User: Which surface of the target does this nanobody cover? The target is a GCN5-related N-acetyltransferase from Burkholderiales.

Target: MIPVMLSLAPVAACDFEEMLAIRMETLRESLERLGRFDPARARERLEAGFAPEYMRHIVQDDQRVGYITLRPASGQVPRTLQLDHLYIRPIFQSGGIGAWALDWAKAQALLQDCDITLSALKQSAANRFYLRHGFIQVGESEFDLDYRWSQSRGVPA

Starting binder: EVQLVESGGGQVETGGSLRLSCQASGSTSGIGLMAWFRQRPGKEREFVATIPVRGPLETYGSSVKGRFTISRDNAKSTVYLQMNSLKPEDTAVYYCYANLRSSGSWGQGTQVTVSS

Modelled complex:
Amino acid sequence: MIPVMLSLAPVAACDFEEMLAIRMETLRESLERLGRFDPARARERLEAGFAPEYMRHIVQDDQRVGYITLRPASGQVPRTLQLDHLYIRPIFQSGGIGAWALDWAKAQALLQDCDITLSALKQSAANRFYLRHGFIQVGESEFDLDYRWSQSRGVPA
Amino acid sequence: EVQLVESGGGQVETGGSLRLSCQASGSTSGIGLMAWFRQRPGKEREFVATIPVRGPLETYGSSVKGRFTISRDNAKSTVYLQMNSLKPEDTAVYYCYANLRSSGSWGQGTQVTVSS
Repeated sequence: MIPVMLSLAPVAACDFEEMLAIRMETLRESLERLGRFDPARARERLEAGFAPEYMRHIVQDDQRVGYITLRPASGQVPRTLQLDHLYIRPIFQSGGIGAWALDWAKAQALLQDCDITLSALKQSAANRFYLRHGFIQVGESEFDLDYRWSQSRGVPA
Repeated sequence: EVQLVESGGGQVETGGSLRLSCQASGSTSGIGLMAWFRQRPGKEREFVATIPVRGPLETYGSSVKGRFTISRDNAKSTVYLQMNSLKPEDTAVYYCYANLRSSGSWGQGTQVTVSS
């Protein structure tokens, strides 16, 4: 067994404030660079997207170090999962936790025969991370770049 | 460029066991996860199991959970599928899959036949 103990744990409604803190901690620098950091808006965004059935705590050695949100995207062809959140607290970044969680998301996409879509803030380090992990830019809005990962990009048999 | 070679397929009676292996070769450092899929006669290819190369957290299809176990040996760039309590509906060509940065690689498949 590899000594790093990573797991995913269920999210409960009472975890909201902890997850909000992680969201703000993770996005603060990038949103400040864009002039868009606003704690009230961060709360509103998380409230709107709070869906424990699609959310998981990322746990390293019994510590909650981040969270991931992966939900079906309605009306998409081909079928997709939307990766709304992948946040790792800054002190735990650069240890491969994000890559591990993203591999889990890809495993869910393989299980469900889906692609994955996501948006990342412009000029954030997340963009390089997703490009490095096989996502391709497919769109752009005022503050975000849009990405897609396709399971069918290998040579089919 | 990654090449995947499956082995361990064959014929077995209902209730029996088989162990499949998939060895990856080539530029394997970019692999993030490896998986098994299968294609049953007349059906589309379906997910069986996956394992990330780093860290735990195996995922199984509902029809095989509790009966199949995926494992890995990173030093050999190899994943295994231990298949126990086999049923005729497990008869299929089993394919290894490796997810790389911007692509995926598929093996050529190995036949598993479970007889009544």

Advisor: It mainly covers a helix running through target W100, D103, W104, K106, A107, L110 and L111, a largely hydrophobic face with charged residues near its middle. Numbering is sequential along each chain, with no antibody scheme. Every structure and binding outcome here comes from computation rather than experiment.

User: The first step is P52F-containing: P52->F/N99->L/S102->A. Is my colleague right that it binds more poorly than the start?

Advisor: No, it is predicted to bind far more strongly and becomes the running best. In CDR2, binder P52 only grazes target W100 and D103, whereas F52 rests against both, plus W104 and A107. In CDR3, binder L99 sits closer against target K106 than asparagine does, while position 102 stays peripheral. The ring plausibly fills a hydrophobic hollow, but no swap is isolated.

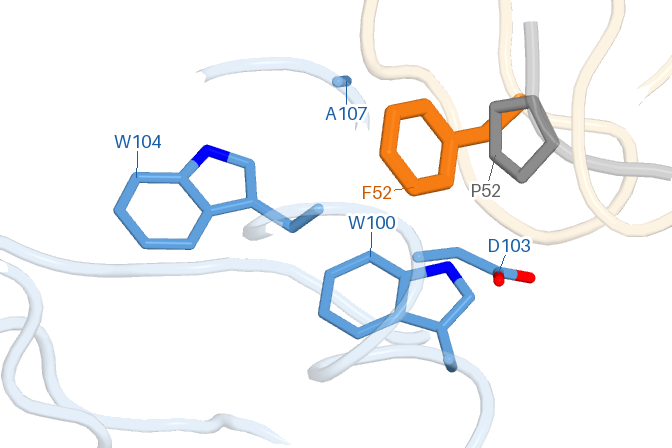
Binder P52->F, with the old side chain gray, the new one orange, and target W100, D103, W104 and A107 blue. Each close-up shows one of several predicted models, with close polar atoms joined by dashes; the text counts only contacts that most of the models share.

User: After F52->Y, is the binder worse than the running best?

Advisor: Yes, predicted binding is far worse, so F52 stays. Tyrosine keeps target D103 and W104 but loses its packing with W100 and A107. The only addition is a hydroxyl, which suggests the site lacks room or a polar partner for it.

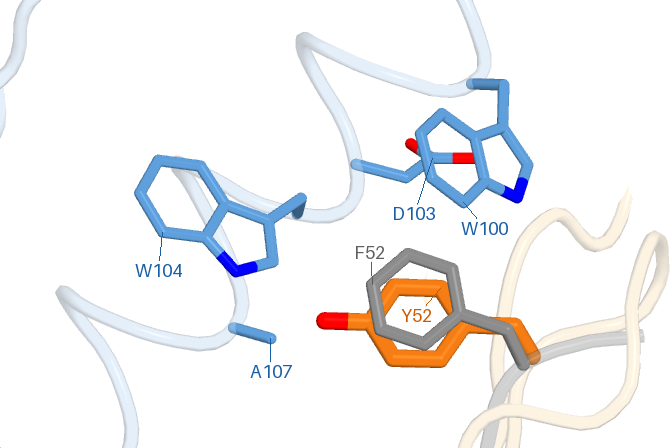
Binder F52->Y beside target W100, D103, W104 and A107.

User: Summarise what L33->F/A102->S does to binding.

Advisor: Predicted binding is essentially unaltered, and neither swap is kept. In CDR1, binder L33 lies against target D103 alone, while F33 also reaches K106, A107 and L110. Binder position 102 skims target R132, H133 and G134 either way. The wider contact brings no evident gain in this pairing.

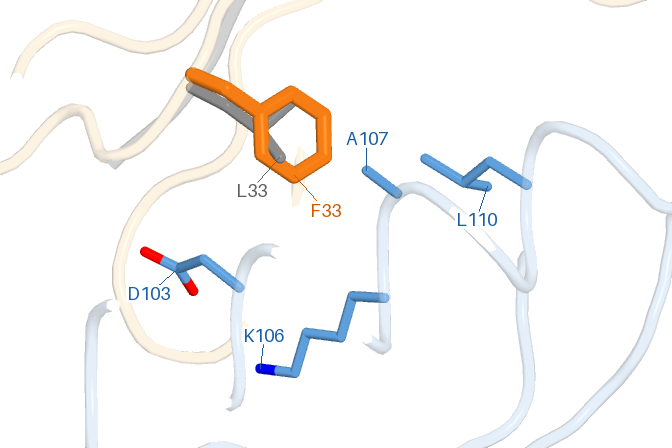
Binder L33->F beside target D103, K106, A107 and L110.

User: Rate Y97->E: helps, hurts, or neutral?

Advisor: It hurts predicted binding, so Y97 stays. This CDR3 tyrosine leans on target L110, whereas glutamate merely brushes target S152. Trading a ring for a charge probably leaves that leucine less well covered.

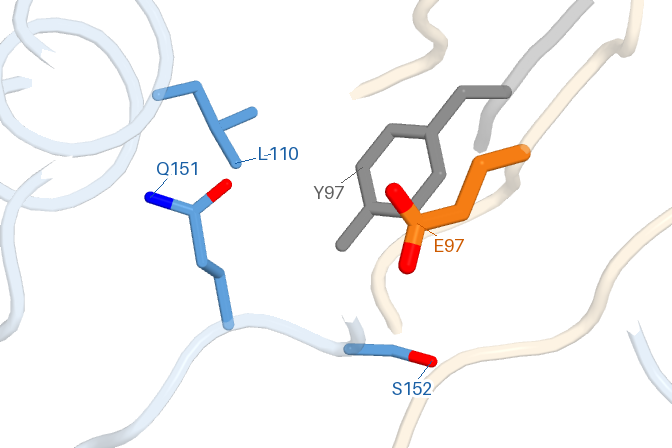
Binder Y97->E with target L110, Q151 and S152.

User: I need a binder at least as good as the running best. Does L99->H clear that bar?

Advisor: No, it is predicted to fall short, and L99 stays. Histidine keeps the contact with target K106 and even adds a hydrogen bond to it, so the contacts do not explain the loss. Leucine may better suit the lysine's hydrocarbon stem.

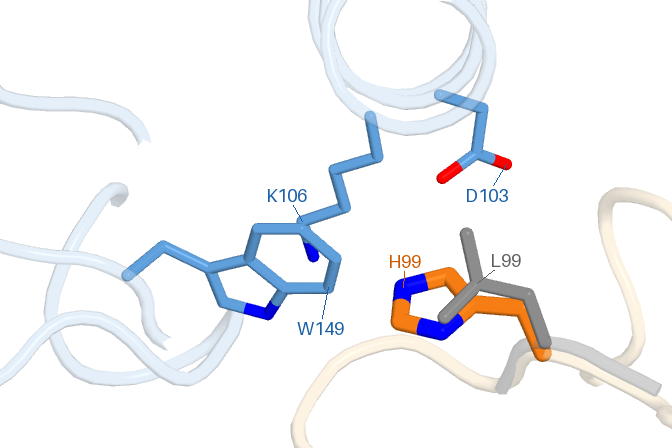
Binder L99->H with target D103, K106 and W149.

User: Categorise G32->L/R54->K/R101->G: affinity-enhancing, affinity-reducing, or affinity-neutral.

Advisor: Strongly affinity-reducing in the prediction, so it is dropped. Beforehand, binder G32 grazes target D103, binder R54 meets target L6, G95 and W100, and binder R101 meets target K106 and H133. The variant cannot be placed reliably, leaving no new contacts to compare. Crowding in CDR1 and a looser CDR3 are both possible causes.

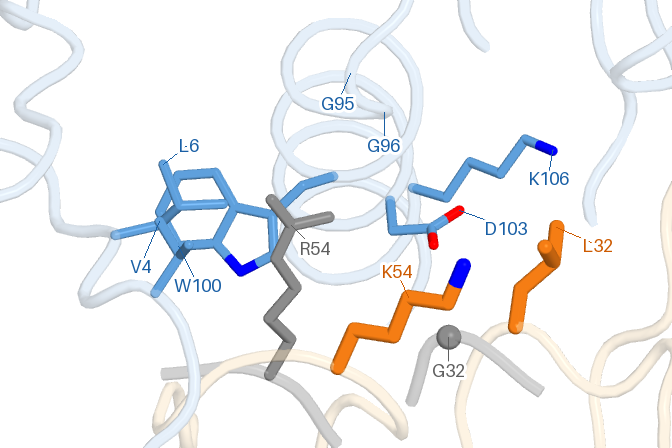
Binder R54->K/G32->L with target L6, G95, W100, D103 and K106.

User: For L33->F/R54->I, my colleague expects poorer binding than the running best. Do you agree?

Advisor: No, modelled binding is stronger, and this becomes the running best. Binder F33 again extends from target D103 to K106, A107 and L110. Binder I54 loses arginine's hydrogen bond to target G95, keeps the L6 contact and the backbone hydrogen bond to W100, and now nestles against W100 too. Since L33->F brings no gain alongside A102->S, the hydrophobic isoleucine may matter, though it is not tested alone.

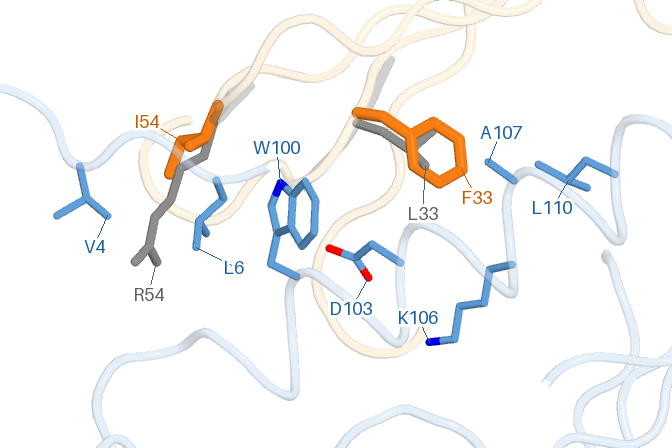
Binder R54->I/L33->F with target L6, W100, D103, K106, A107 and L110.

User: Does G32->N leave the binder worse than the running best?

Advisor: No, it is predicted to bind about the same, and G32 stays. Where glycine hardly reaches target D103, asparagine hydrogen-bonds to it and also contacts W100. Losses elsewhere, including binder F33 against target K106, may offset that.

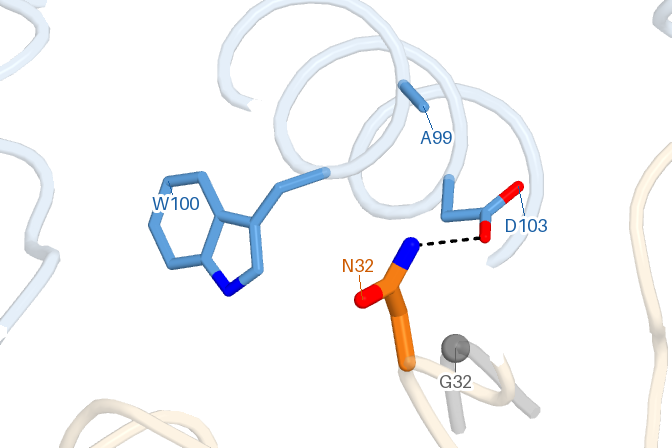
Binder G32->N with target A99, W100 and D103.

User: Sum up the binding consequence of F33->G/L99->I.

Advisor: Greatly reduced binding is predicted, so both swaps are discarded. Binder F33 and L99 jointly cover target D103 and K106, and the variant has no dependable bound arrangement. Glycine removes the ring and isoleucine branches nearer the backbone, so either could disrupt that patch.

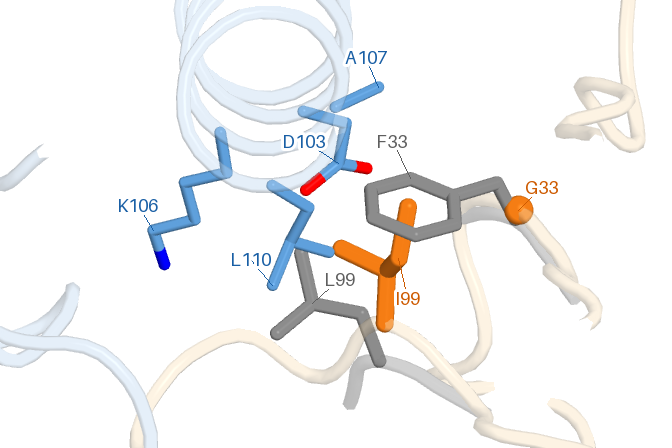
Binder L99->I/F33->G with target D103, K106, A107 and L110.

User: Does F52->L/G55->L/T59->I help, hurt, or make no difference?

Advisor: It hurts predicted binding badly and is not kept. Binder L52 holds target W100 and W104 but loses D103 and A107. Binder L55 gains packing with target V4 and L6 and a backbone hydrogen bond to W100, while neighbouring I54 loses its own L6 contact and W100 bond. Binder position 59 meets target L111 either way. An underfilled hollow or a shifted CDR2 could be responsible.

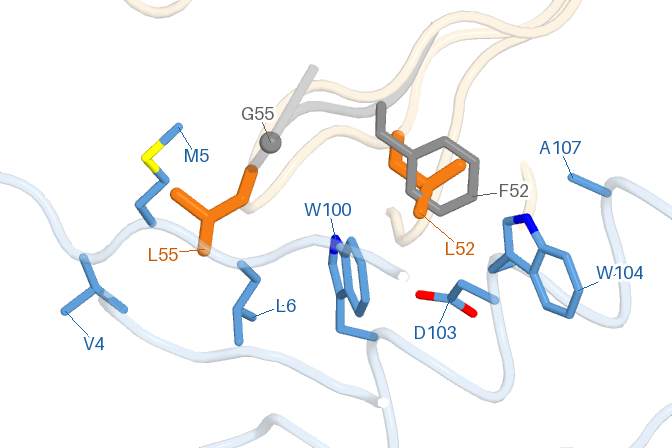
Binder F52->L/G55->L with target V4, L6, W100, D103, W104 and A107.

User: Does F52->I at least match the running best?

Advisor: No, it is predicted to fall far short, so F52 remains. Isoleucine retains target W100 and W104 but gives up D103 and A107. This single swap suggests that hydrophobicity is insufficient without the ring's reach and flat shape.

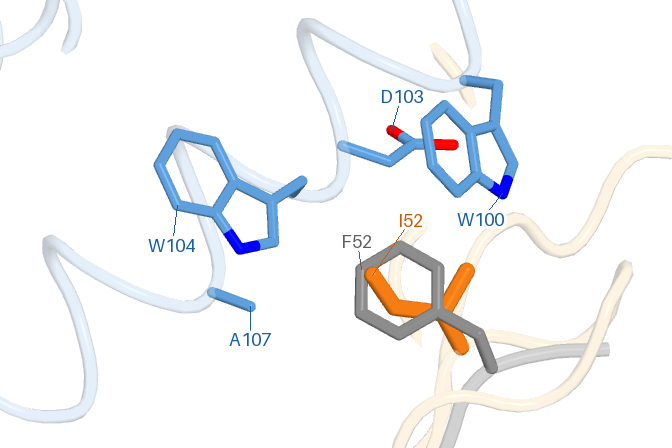
Binder F52->I beside target W100, D103, W104 and A107.

User: Is I54->L/L57->F/R101->K affinity-enhancing, affinity-reducing, or affinity-neutral?

Advisor: Computed affinity is sharply reduced, and the running best stands. Binder L54 keeps its backbone hydrogen bond but loses isoleucine's packing with target L6 and W100. Binder position 57 shifts from target W100 to W104, while binder K101 reproduces arginine's contacts. That points tentatively to the two CDR2 swaps.

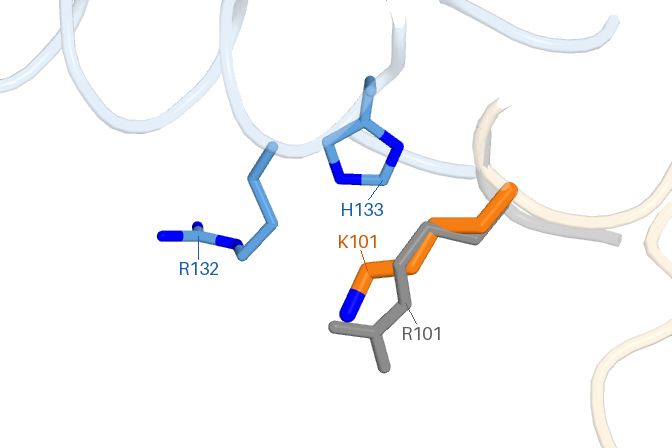
Binder R101->K beside target R132 and H133.

User: Take F52->L/I54->A/G55->E. Does it bind more poorly than the running best, as my colleague thinks?

Advisor: Yes, far more poorly by prediction, so it is set aside. Binder L52 loses target A107, and binder A54 scarcely reaches target W100. Binder E55 takes over the contacts with target L6 and W100, but a charged side chain may be a poor substitute on that oily patch. The three effects cannot be separated.

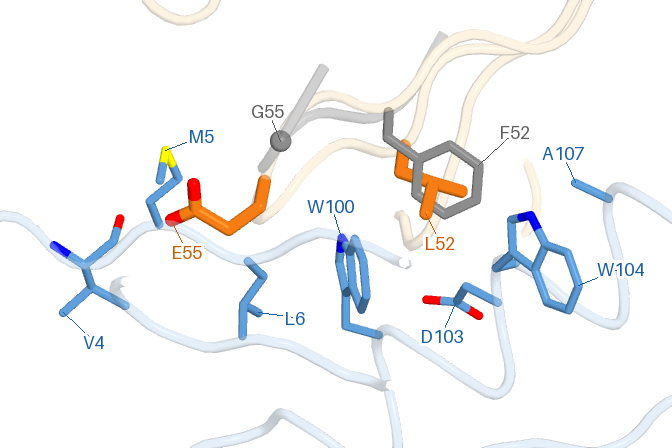
Binder F52->L/G55->E with target L6, W100, D103, W104 and A107.

User: With G32->Y, is the binder worse than the running best?

Advisor: Yes, expected binding is far worse, and G32 stays. Glycine sits just within reach of target D103, and with tyrosine no trustworthy placement emerges. Since asparagine is tolerated here, the ring may simply be too large.

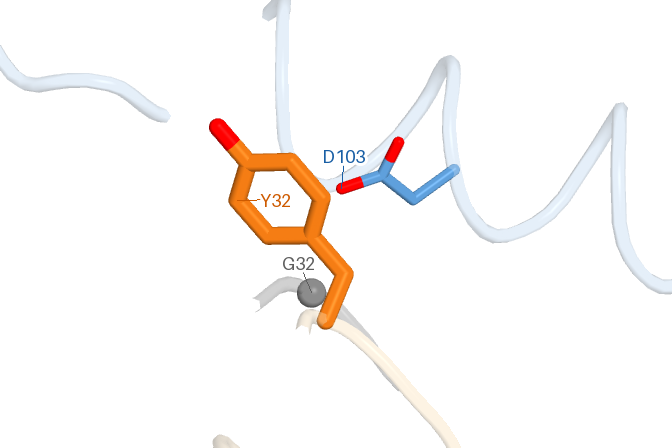
Binder G32->Y beside target D103.

User: Summarise the effect of G30->A/G32->N/P56->G.

Advisor: Predicted binding is much reduced, so none is kept. Binder position 30 makes no lasting contact either way, and binder N32 again hydrogen-bonds to target D103. Binder G56 loses proline's light touch on target M5 and L6. Because G32->N alone is neutral, the other swaps may alter loop shape or stiffness, though the contacts cannot establish that.

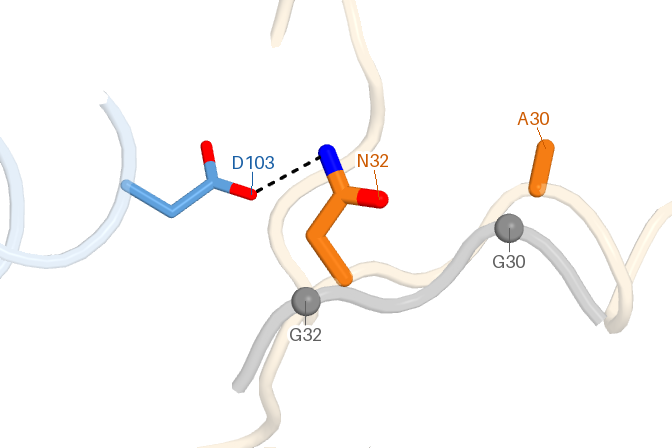
Binder G32->N/G30->A with target D103.

User: How does F52->W/L57->Y/A102->L rate: helpful, harmful, or neutral?

Advisor: Very harmful to modelled binding, so it is dropped. Beforehand, binder F52 and L57 both meet target W100, and binder A102 meets target H133. All three side chains grow, so crowding is plausible, but the variant's position is too uncertain to show a cause.

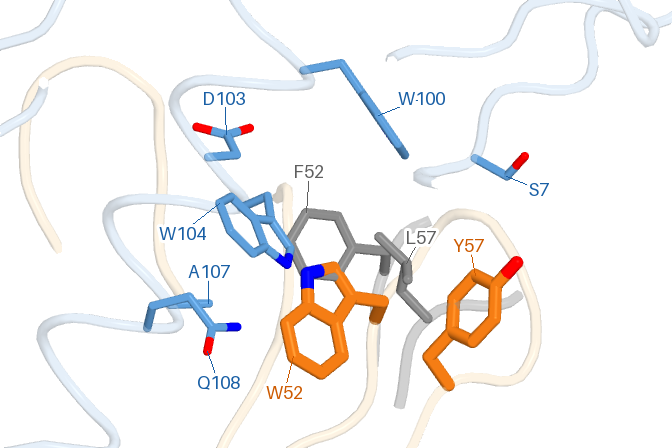
Binder F52->W/L57->Y with target W100, D103, W104, A107 and Q108.

User: Does G104->V clear the bar set by the running best?

Advisor: Yes, it is predicted to surpass it, and the swap is kept. Neither glycine nor valine at this CDR3 position steadily touches the target, and binder A102 loses its packing with target H133, so contacts do not explain the gain. Valine might restrain the loop.

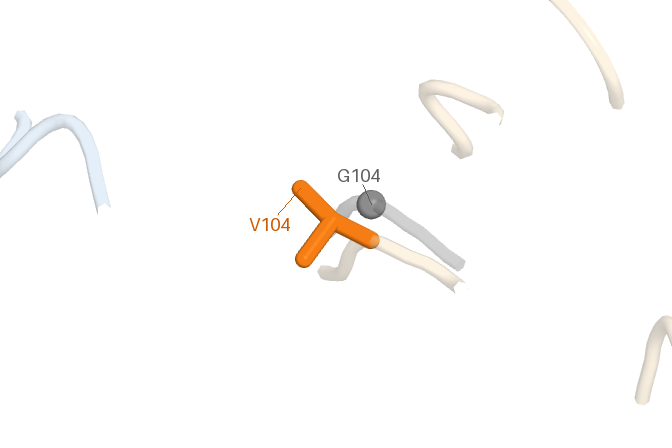
Binder G104->V, with no target residue close enough to be drawn.

User: Which design is best overall?

Advisor: The one carrying L33->F/P52->F/R54->I/N99->L/S102->A/G104->V. It is predicted to bind far better than the start, with a confidently modelled interface.

Final binder: EVQLVESGGGQVETGGSLRLSCQASGSTSGIGFMAWFRQRPGKEREFVATIFVIGPLETYGSSVKGRFTISRDNAKSTVYLQMNSLKPEDTAVYYCYALLRASVSWGQGTQVTVSS

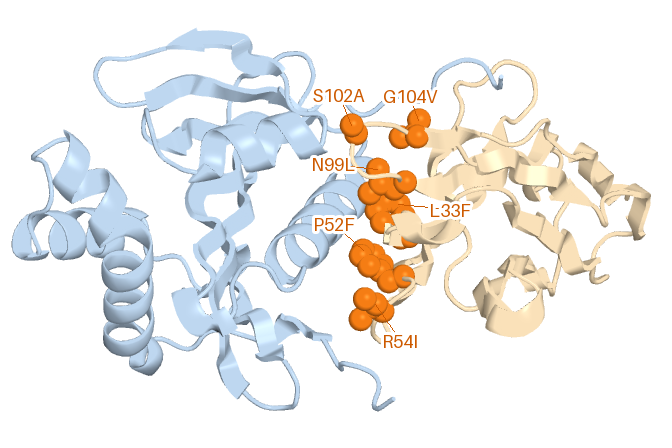
The whole final complex, with the target pale blue, the binder pale orange, and side chains that differ from the start as orange spheres.

User: What does this target want from a binder?

Advisor: The predictions favor closely fitted hydrophobic cover along its helix. The clearest preference is phenylalanine at binder position 52, against target W100, D103, W104 and A107. Single swaps also support binder Y97 against target L110 and binder L99 against target K106. With less direct evidence, the predictions favor binder F33 across the helix and binder I54 against target L6 and W100.

Around that core, binder F37, F47 and T59 cover target L110 and L111 between them, binder R101 meets target K106 and H133, and framework R45, Y95 and W106 meet target P156. Valine is preferred to glycine at binder position 104, away from direct contact.

On the binder, the predictions argue against tyrosine or isoleucine at 52, glutamate at 97, histidine at 99 and a bulky ring at 32. Extra hydrogen bonds from positions 32 and 99 bring no predicted gain, so fit appears to matter more here than added polar contacts.